# Minibinder variants against rice MADS-box transcription factor 2

The target is MADS-box transcription factor 2 from Oryza sativa subsp. japonica.

Target sequence: MGRGKIEIKRIENSTNRQVTFSKRRSGILKKAREISVLCDAEVGVVIFSSAGKLYDYCSPKTSLSRILEKYQTNSGKILWDEKHKSLSAEIDRIKKENDNMQIELRHLKGEDLNSLQPKELIMIEEALDNGIVNVNDKLMDHWERHVRTDKMLEDENKLLAFKLHQQDIALSGSMRDLELGYHPDRDFAAQMPITFRVQPSHPNLQENN

Starting binder sequence: SEEAMEAYLDFLRDMFDEVARANPKHADIIYEMFDMIEDFIRDFEDGELLIFVYPDPDHPNNQ

Computed backbone of the complex, before any changes:
Amino acid sequence: MGRGKIEIKRIENSTNRQVTFSKRRSGILKKAREISVLCDAEVGVVIFSSAGKLYDYCSPKTSLSRILEKYQTNSGKILWDEKHKSLSAEIDRIKKENDNMQIELRHLKGEDLNSLQPKELIMIEEALDNGIVNVNDKLMDHWERHVRTDKMLEDENKLLAFKLHQQDIALSGSMRDLELGYHPDRDFAAQMPITFRVQPSHPNLQENN
Amino acid sequence: SEEAMEAYLDFLRDMFDEVARANPKHADIIYEMFDMIEDFIRDFEDGELLIFVYPDPDHPNNQ
Repeated sequence: MGRGKIEIKRIENSTNRQVTFSKRRSGILKKAREISVLCDAEVGVVIFSSAGKLYDYCSPKTSLSRILEKYQTNSGKILWDEKHKSLSAEIDRIKKENDNMQIELRHLKGEDLNSLQPKELIMIEEALDNGIVNVNDKLMDHWERHVRTDKMLEDENKLLAFKLHQQDIALSGSMRDLELGYHPDRDFAAQMPITFRVQPSHPNLQENN
Repeated sequence: SEEAMEAYLDFLRDMFDEVARANPKHADIIYEMFDMIEDFIRDFEDGELLIFVYPDPDHPNNQ
């Protein structure tokens, strides 16, 4: 009986409608919390916006999955068919999407390829090529960081060795001691995993000459 | 769709009636929430709203 009156009272401006939606959404969620505390009731509220964003409140002894389970269990009592159909369709869509993602994962692993058309195989190859590029970029970033760290540590060791040498000069006064001008050498700065030049430092071993 | 909306509101009313009977001291607050939800559903038909309110069967106040 109360139909037809709603169009006069609807929010005319899209921005005002969005603000009103957000305000009422927050009010409902706040009231649900109040009732959960005052009435010792299990309260669950789930709101989907038209943009697909999810907002929810669940009392401490319930969860989103339990709310959805009770909704499905009471489906014979649920009387808003449009909302029920939309929710059921979304669940079915997500299940199907999940199944498809599992199939695509197997294809990317090189499994079950015999059933695929050449165009599908080309798409998989392109995706793998892009993935390899991204992984290689990450490997290069890690390698560059390791090289930078090794150089920093090497430079610190050289500085500390220099400071020790200066201390020895200051303490003994006669600094023609037998220092050997010696150093360690790990120099991989020019080495890269794919396109690389190996520049091994030759070790300075004291052999029995 | 108005028929589906009214049926859903009747379903929610039955749920809130059950909670109000279990919590007579706070029935006014419980029905206040239902009124807020009814206004929301009537004003925002293109939104999705799913609400469940049950008495807590394990709580001492719901005996």

All structures and changes in binding described here are computed predictions, unconfirmed by measurement.

## Leu49Trp/Ile51Ser

Applied to the starting design, Leu49Trp/Ile51Ser is predicted to impair binding severely and is discarded. In the parent's strand, Leu49 rests on target Ile47 and Ile51 on target Val45. The variant cannot be placed reliably on the target. Tryptophan may be too bulky and serine too small and polar for this hydrophobic surface, but either could be responsible.

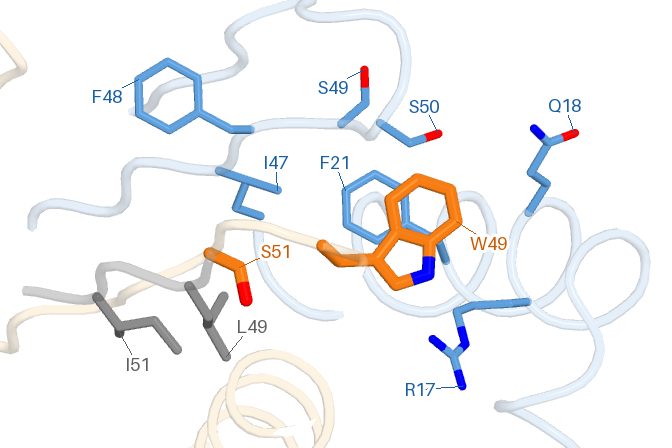
Leu49Trp/Ile51Ser near target Phe21 and Ile47, with the parent overlaid on the new pose, old side chains gray, new ones orange and target residues blue. Here and below, any dashes link polar atoms that lie close in one sampled model; only those that persist from model to model count as bonds in the text.

## Ser1Lys/Asp56Val

Ser1Lys/Asp56Val is predicted to be neutral, so the parent stays. Valine removes a negative charge beside target Glu42, packs against target Asp40, Ala41 and Glu42, and forms a backbone hydrogen bond with Asp40. Binder Lys1 finds no lasting partner. The pose also shifts, and the seemingly favorable contacts bring no net benefit.

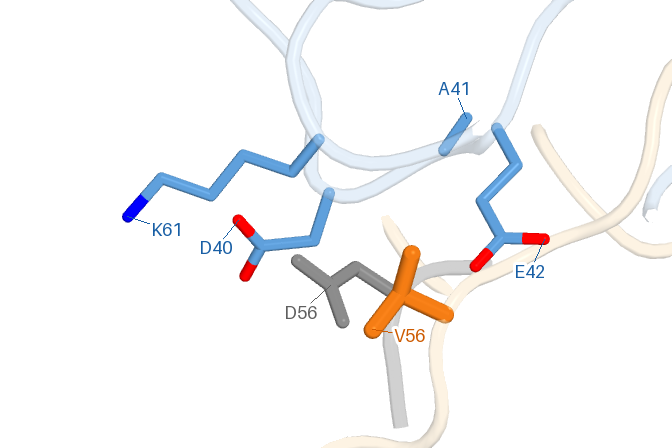
Asp56Val beside target Asp40, Ala41 and Glu42.

## Ile29Phe/Asn62Arg

Predicted affinity hardly changes with Ile29Phe/Asn62Arg, and neither replacement is kept. On the binder's second helix, Phe29 extends the contact with target Ile35 to Lys31, Glu34 and Leu38. Binder Arg62 adds a salt bridge to target Asp40. Lost packing elsewhere, including binder Met36 against target Lys31, may offset these additions.

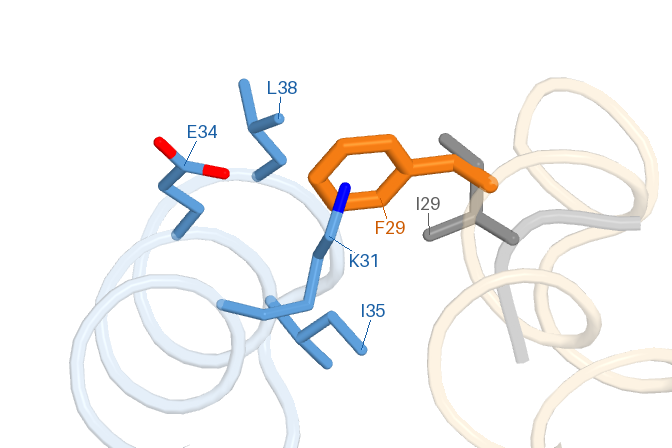
Ile29Phe among target Lys31, Glu34, Ile35 and Leu38.

## Phe52Thr/Asp56Ser

Phe52Thr/Asp56Ser gives a predicted gain and becomes the parent. Binder Thr52 retains backbone pairing with target Gly44 and contact with Lys70, giving up the ring's packing on target Ile67 and Tyr71. Binder Ser56 removes the charge near target Glu42 and bonds to the Asp40 backbone. Valine did likewise without a gain, so strand-favoring threonine may contribute, although neither replacement is isolated.

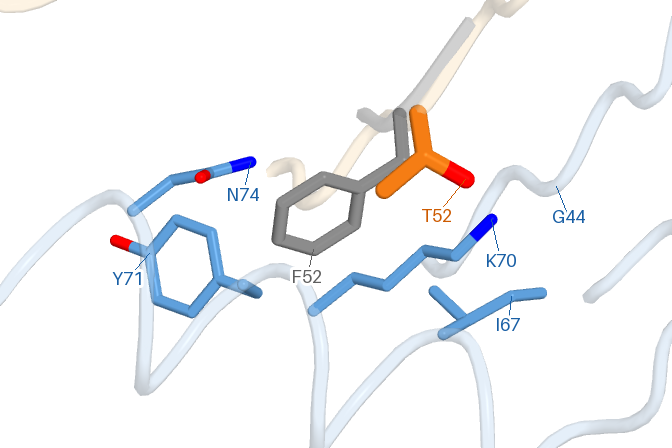
Phe52Thr with target Gly44, Ile67, Lys70 and Tyr71.

## Asp43Gln/Asp46Leu

A large predicted loss follows Asp43Gln/Asp46Leu, which is dropped. The parent's Asp43 and Asp46 form salt bridges with target Arg24 and Arg17, respectively. Both bridges disappear as the glutamine hydrogen-bonds to target Ser14 and the leucine lies against target Leu79 and Trp80. Removing both acids from this basic patch plausibly costs more than the new contacts return.

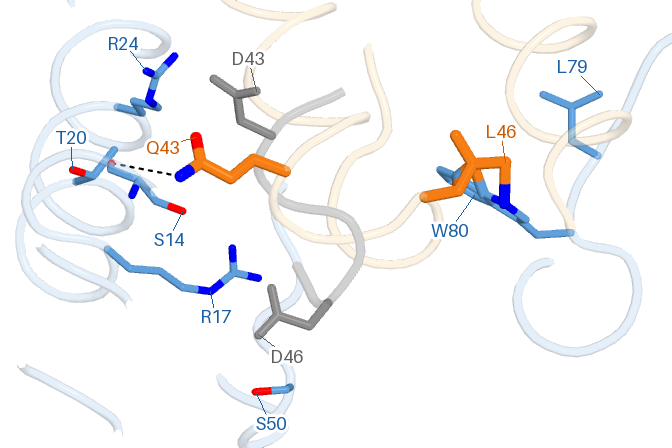
Asp43Gln/Asp46Leu with target Ser14, Arg17, Arg24, Leu79 and Trp80.

## Glu48Thr

Glu48Thr alone is predicted to improve binding and is carried forward. Backbone pairing with target Phe48 persists, while side-chain packing moves from that residue to target Lys83. Binder Asp46 also gains contact with target Ser50. Being beta-branched, threonine may steady the start of the binder's strand better than flexible glutamate.

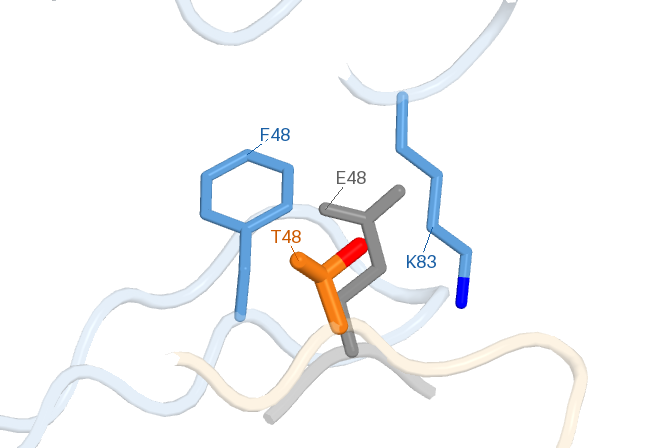
Glu48Thr beside target Phe48 and Lys83.

## Met5Arg/Leu50Ile

Met5Arg/Leu50Ile leaves predicted binding about level and is not adopted. Binder position 5 only grazes the target with either side chain. Binder Ile50 preserves the backbone bond to target Val46 and packing on Tyr71, but lacks leucine's contact with target Leu87. The retained contacts may be the more important ones.

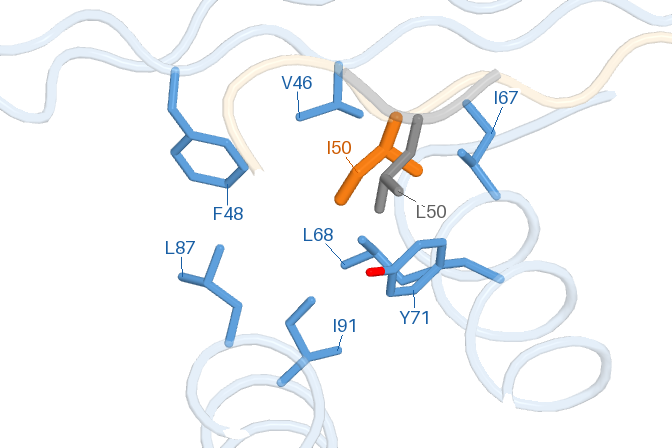
Leu50Ile near target Val46, Tyr71 and Leu87.

## Asn23Tyr/Val53Leu

With Asn23Tyr/Val53Leu, predicted affinity increases slightly, making this the parent. Binder Tyr23 stays against target Cys39 and adds a hydrogen bond to its backbone. Binder Leu53 covers target Val43, as valine did. The added bond or a fuller hydrophobic fit could explain the small gain; this step cannot separate them.

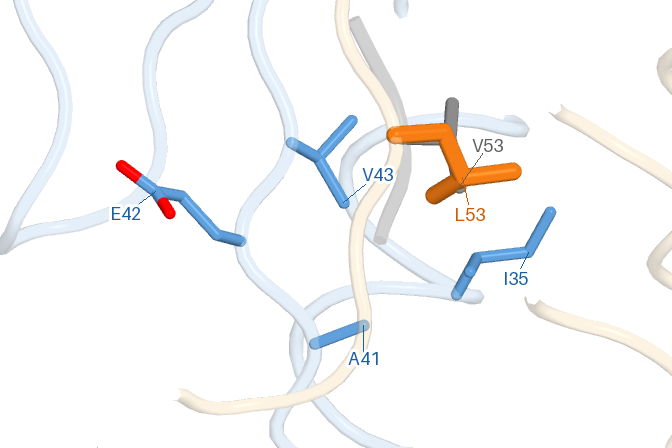
Val53Leu with target Ile35, Ala41, Glu42 and Val43.

## Phe11Leu/Thr48Tyr

Phe11Leu/Thr48Tyr is predicted to be deleterious, and the parent stands. Binder Tyr48 keeps its backbone pairing, hydrogen-bonds to target Lys83 and reaches His84 and Leu87. Binder Leu11 settles against target Asn74 and Ser75. Meanwhile, binder Tyr8 loses its hydrogen bond and packing with target Tyr71. That also happens in the neutral Met5Arg/Leu50Ile step, so the contacts leave this loss unexplained.

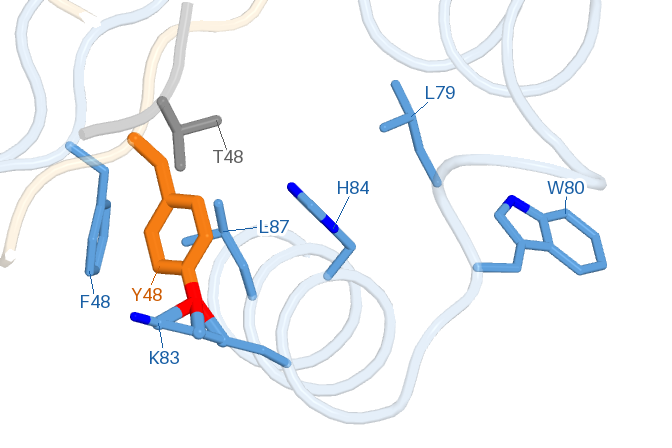
Thr48Tyr among target Phe48, Lys83, His84 and Leu87.

## Glu18Asp/Tyr54Gln

Glu18Asp/Tyr54Gln brings a slight predicted gain, and both replacements are kept. Binder position 18 has no consistent target contact before or after. Binder Gln54 maintains backbone pairing with target Glu42 and trades tyrosine's packing on target Lys70 for a further hydrogen bond to Glu42. That polar match may help, though an indirect effect of Asp18 remains possible.

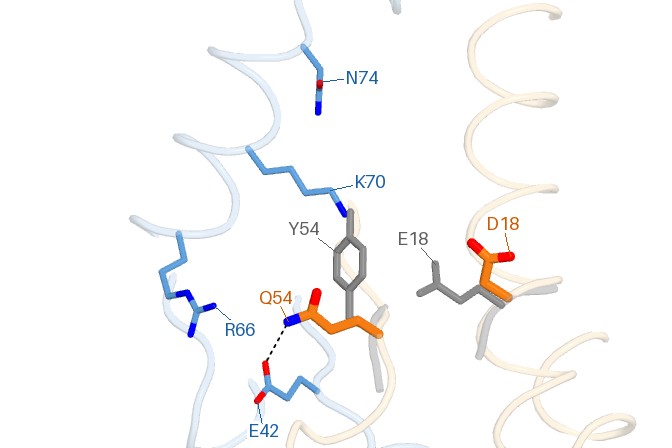
Tyr54Gln and Glu18Asp, shown with target Glu42, Arg66 and Lys70.

## Met33Ile/Ser56Asn

Predicted affinity decreases slightly with Met33Ile/Ser56Asn, which is set aside. Like methionine, binder Ile33 meets target Lys31, Ala32 and Ile35, while binder Asn56 adds a hydrogen bond to target Asp40. The cost may arise elsewhere, since binder Tyr23 loses its hold on target Cys39.

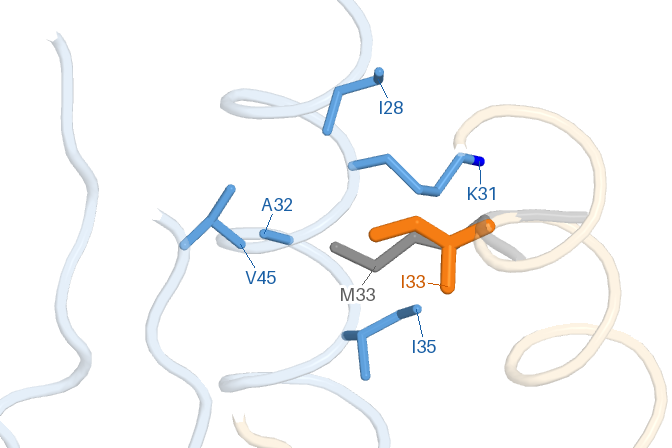
Met33Ile facing target Lys31, Ala32 and Ile35.

## Gln54Lys/Pro57Tyr

Gln54Lys/Pro57Tyr makes little predicted difference and is not retained. Binder Lys54 replaces glutamine's side-chain hydrogen bond to target Glu42 with a salt bridge, keeping the backbone paired. Binder Tyr57 loses proline's packing on that glutamate. The effects may cancel, or both may be small.

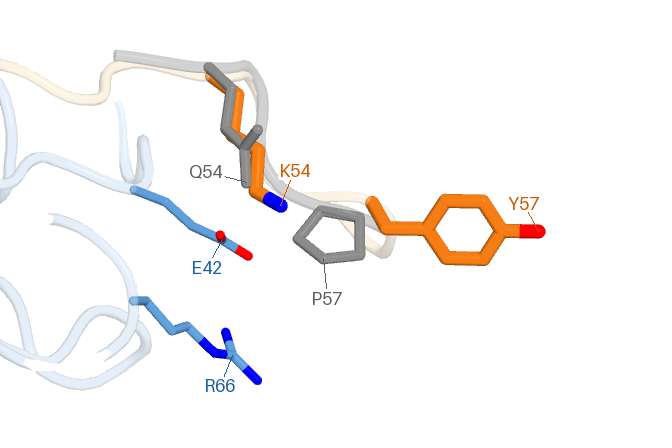
Gln54Lys/Pro57Tyr with target Glu42 and Arg66.

## Met36Ser/Asp43Phe

The prediction for Met36Ser/Asp43Phe is neutral, leaving the parent unchanged. Serine gives up most of methionine's packing on target Gly27, Ile28 and Lys31. Phenylalanine loses the salt bridge to target Arg24 and only skims that area. The contacts do not explain this tolerance, but it suggests that losing the Arg24 bridge does not by itself account for the Asp43Gln/Asp46Leu result.

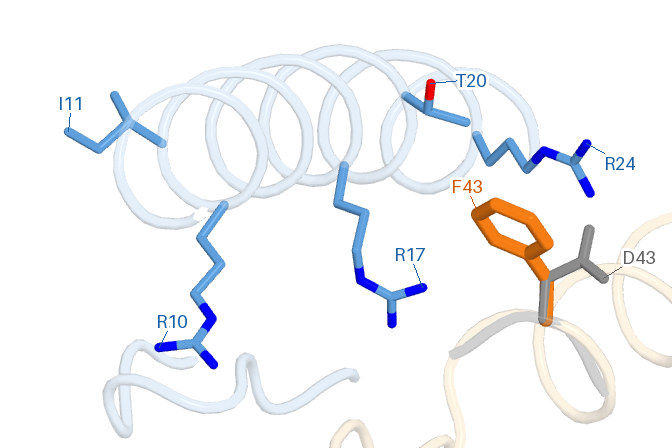
Asp43Phe near target Arg17, Thr20 and Arg24.

## Ile37Ala/Gly47Ala

Ile37Ala/Gly47Ala yields neither a predicted gain nor a loss, so the parent remains. Shortening binder Ile37 leaves only a marginal contact with target Ile28. Binder Ala47 meets target Ser49 and hydrogen-bonds through its backbone to target Lys83. A better-seated loop might compensate for reduced helix packing.

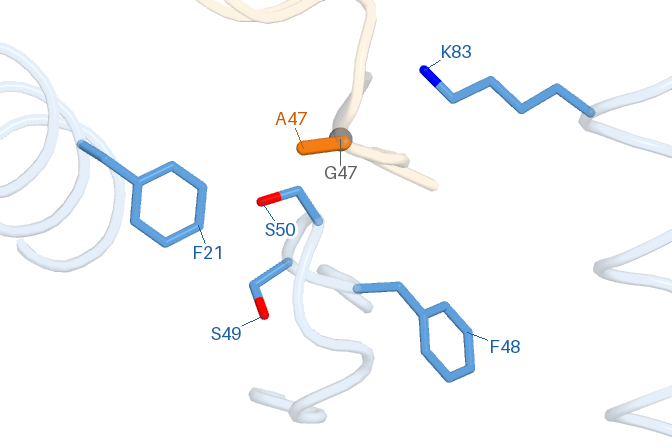
Gly47Ala with target Phe21, Ser49 and Lys83.

## Glu45Pro/Gly47Ala

Glu45Pro/Gly47Ala is predicted to be slightly beneficial and becomes the parent. Where glycine made only glancing contact, binder Ala47 rests on target Phe21 and again bonds to Lys83. Binder Asp46 gains a salt bridge to target Arg17. Binder Pro45, like the glutamate before it, scarcely reaches the target, but may stiffen the loop. Neither replacement is tested alone.

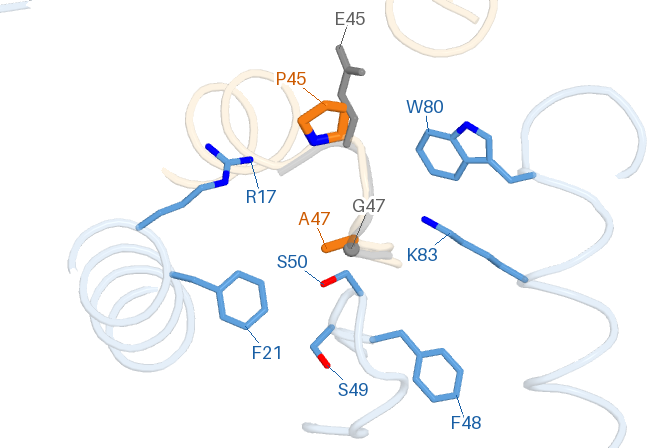
Glu45Pro/Gly47Ala near target Arg17, Phe21 and Lys83.

## Phe44Asn/Thr52Tyr

Phe44Asn/Thr52Tyr is predicted to impair binding and is rejected. Binder Phe44 spans target Arg17, Thr20 and Phe21, whereas asparagine reaches only Phe21. Binder Asp43 and Asp46 also lose their bonds to target Arg17. Binder Tyr52 adds a hydrogen bond to target Glu42 and contact with Thr62, but lacks threonine's side-chain bond to the target's Gly44 backbone. Either replacement could cause the loss.

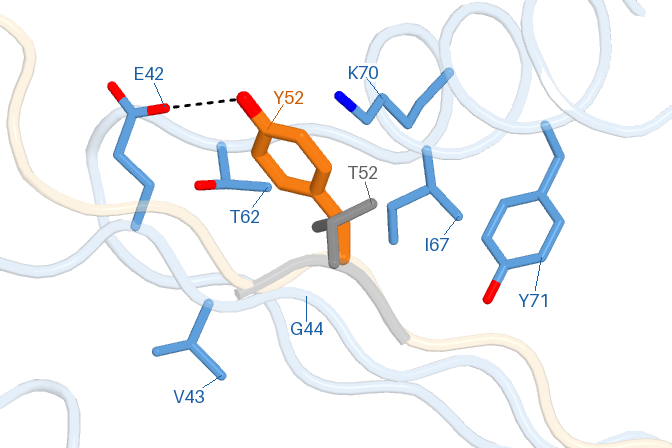
Thr52Tyr among target Glu42, Gly44, Thr62, Ile67 and Lys70.

## The best design and what the target favors

The best design is the parent formed at the Glu45Pro/Gly47Ala step. It carries Glu18Asp/Asn23Tyr/Glu45Pro/Gly47Ala/Glu48Thr/Phe52Thr/Val53Leu/Tyr54Gln/Asp56Ser and is predicted to bind far better than the start, with a confidently modelled interface.

Its sequence: SEEAMEAYLDFLRDMFDDVARAYPKHADIIYEMFDMIEDFIRDFPDATLLITLQPSPDHPNNQ

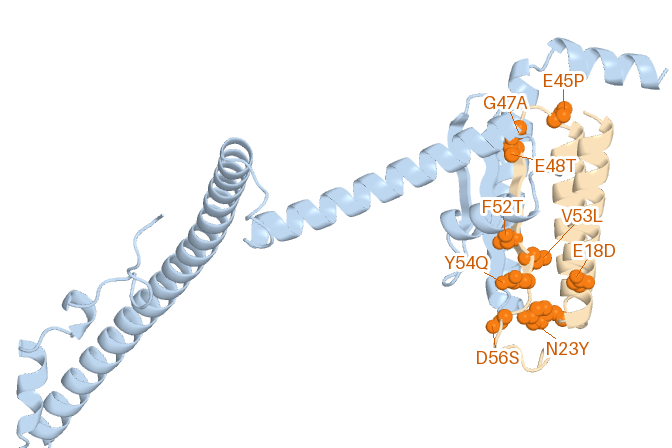
The final complex, with the target pale blue, the binder pale orange and side chains that differ from the start as orange spheres.

The predictions favor a binder strand whose positions 48, 50, 52 and 54 pair with the backbone of target Phe48, Val46, Gly44 and Glu42. Threonine is favored at 48 and, with less direct support, at 52, while glutamine suits 54. Between them, aliphatic side chains at 49, 51 and 53 cover target Ile47, Val45 and Val43.

Alongside the strand, hydrophobic binder residues 29, 33, 40 and 44 line the target helix running through Phe21, Ile28 and Ile35. Binder aromatics at 8 and 11 meet target Tyr71 and Ile78, and tyrosine at 23 meets target Cys39. The favored loop has Pro45 and Ala47 flanking an acid that faces target Arg17.

Judging from paired replacements, the predictions argue most strongly against combining a bulky residue at binder position 49 with a small polar one at 51, and against removing both acids at 43 and 46. They also disfavor Phe11Leu/Thr48Tyr and Phe44Asn/Thr52Tyr, even though each tyrosine reaches more of the target.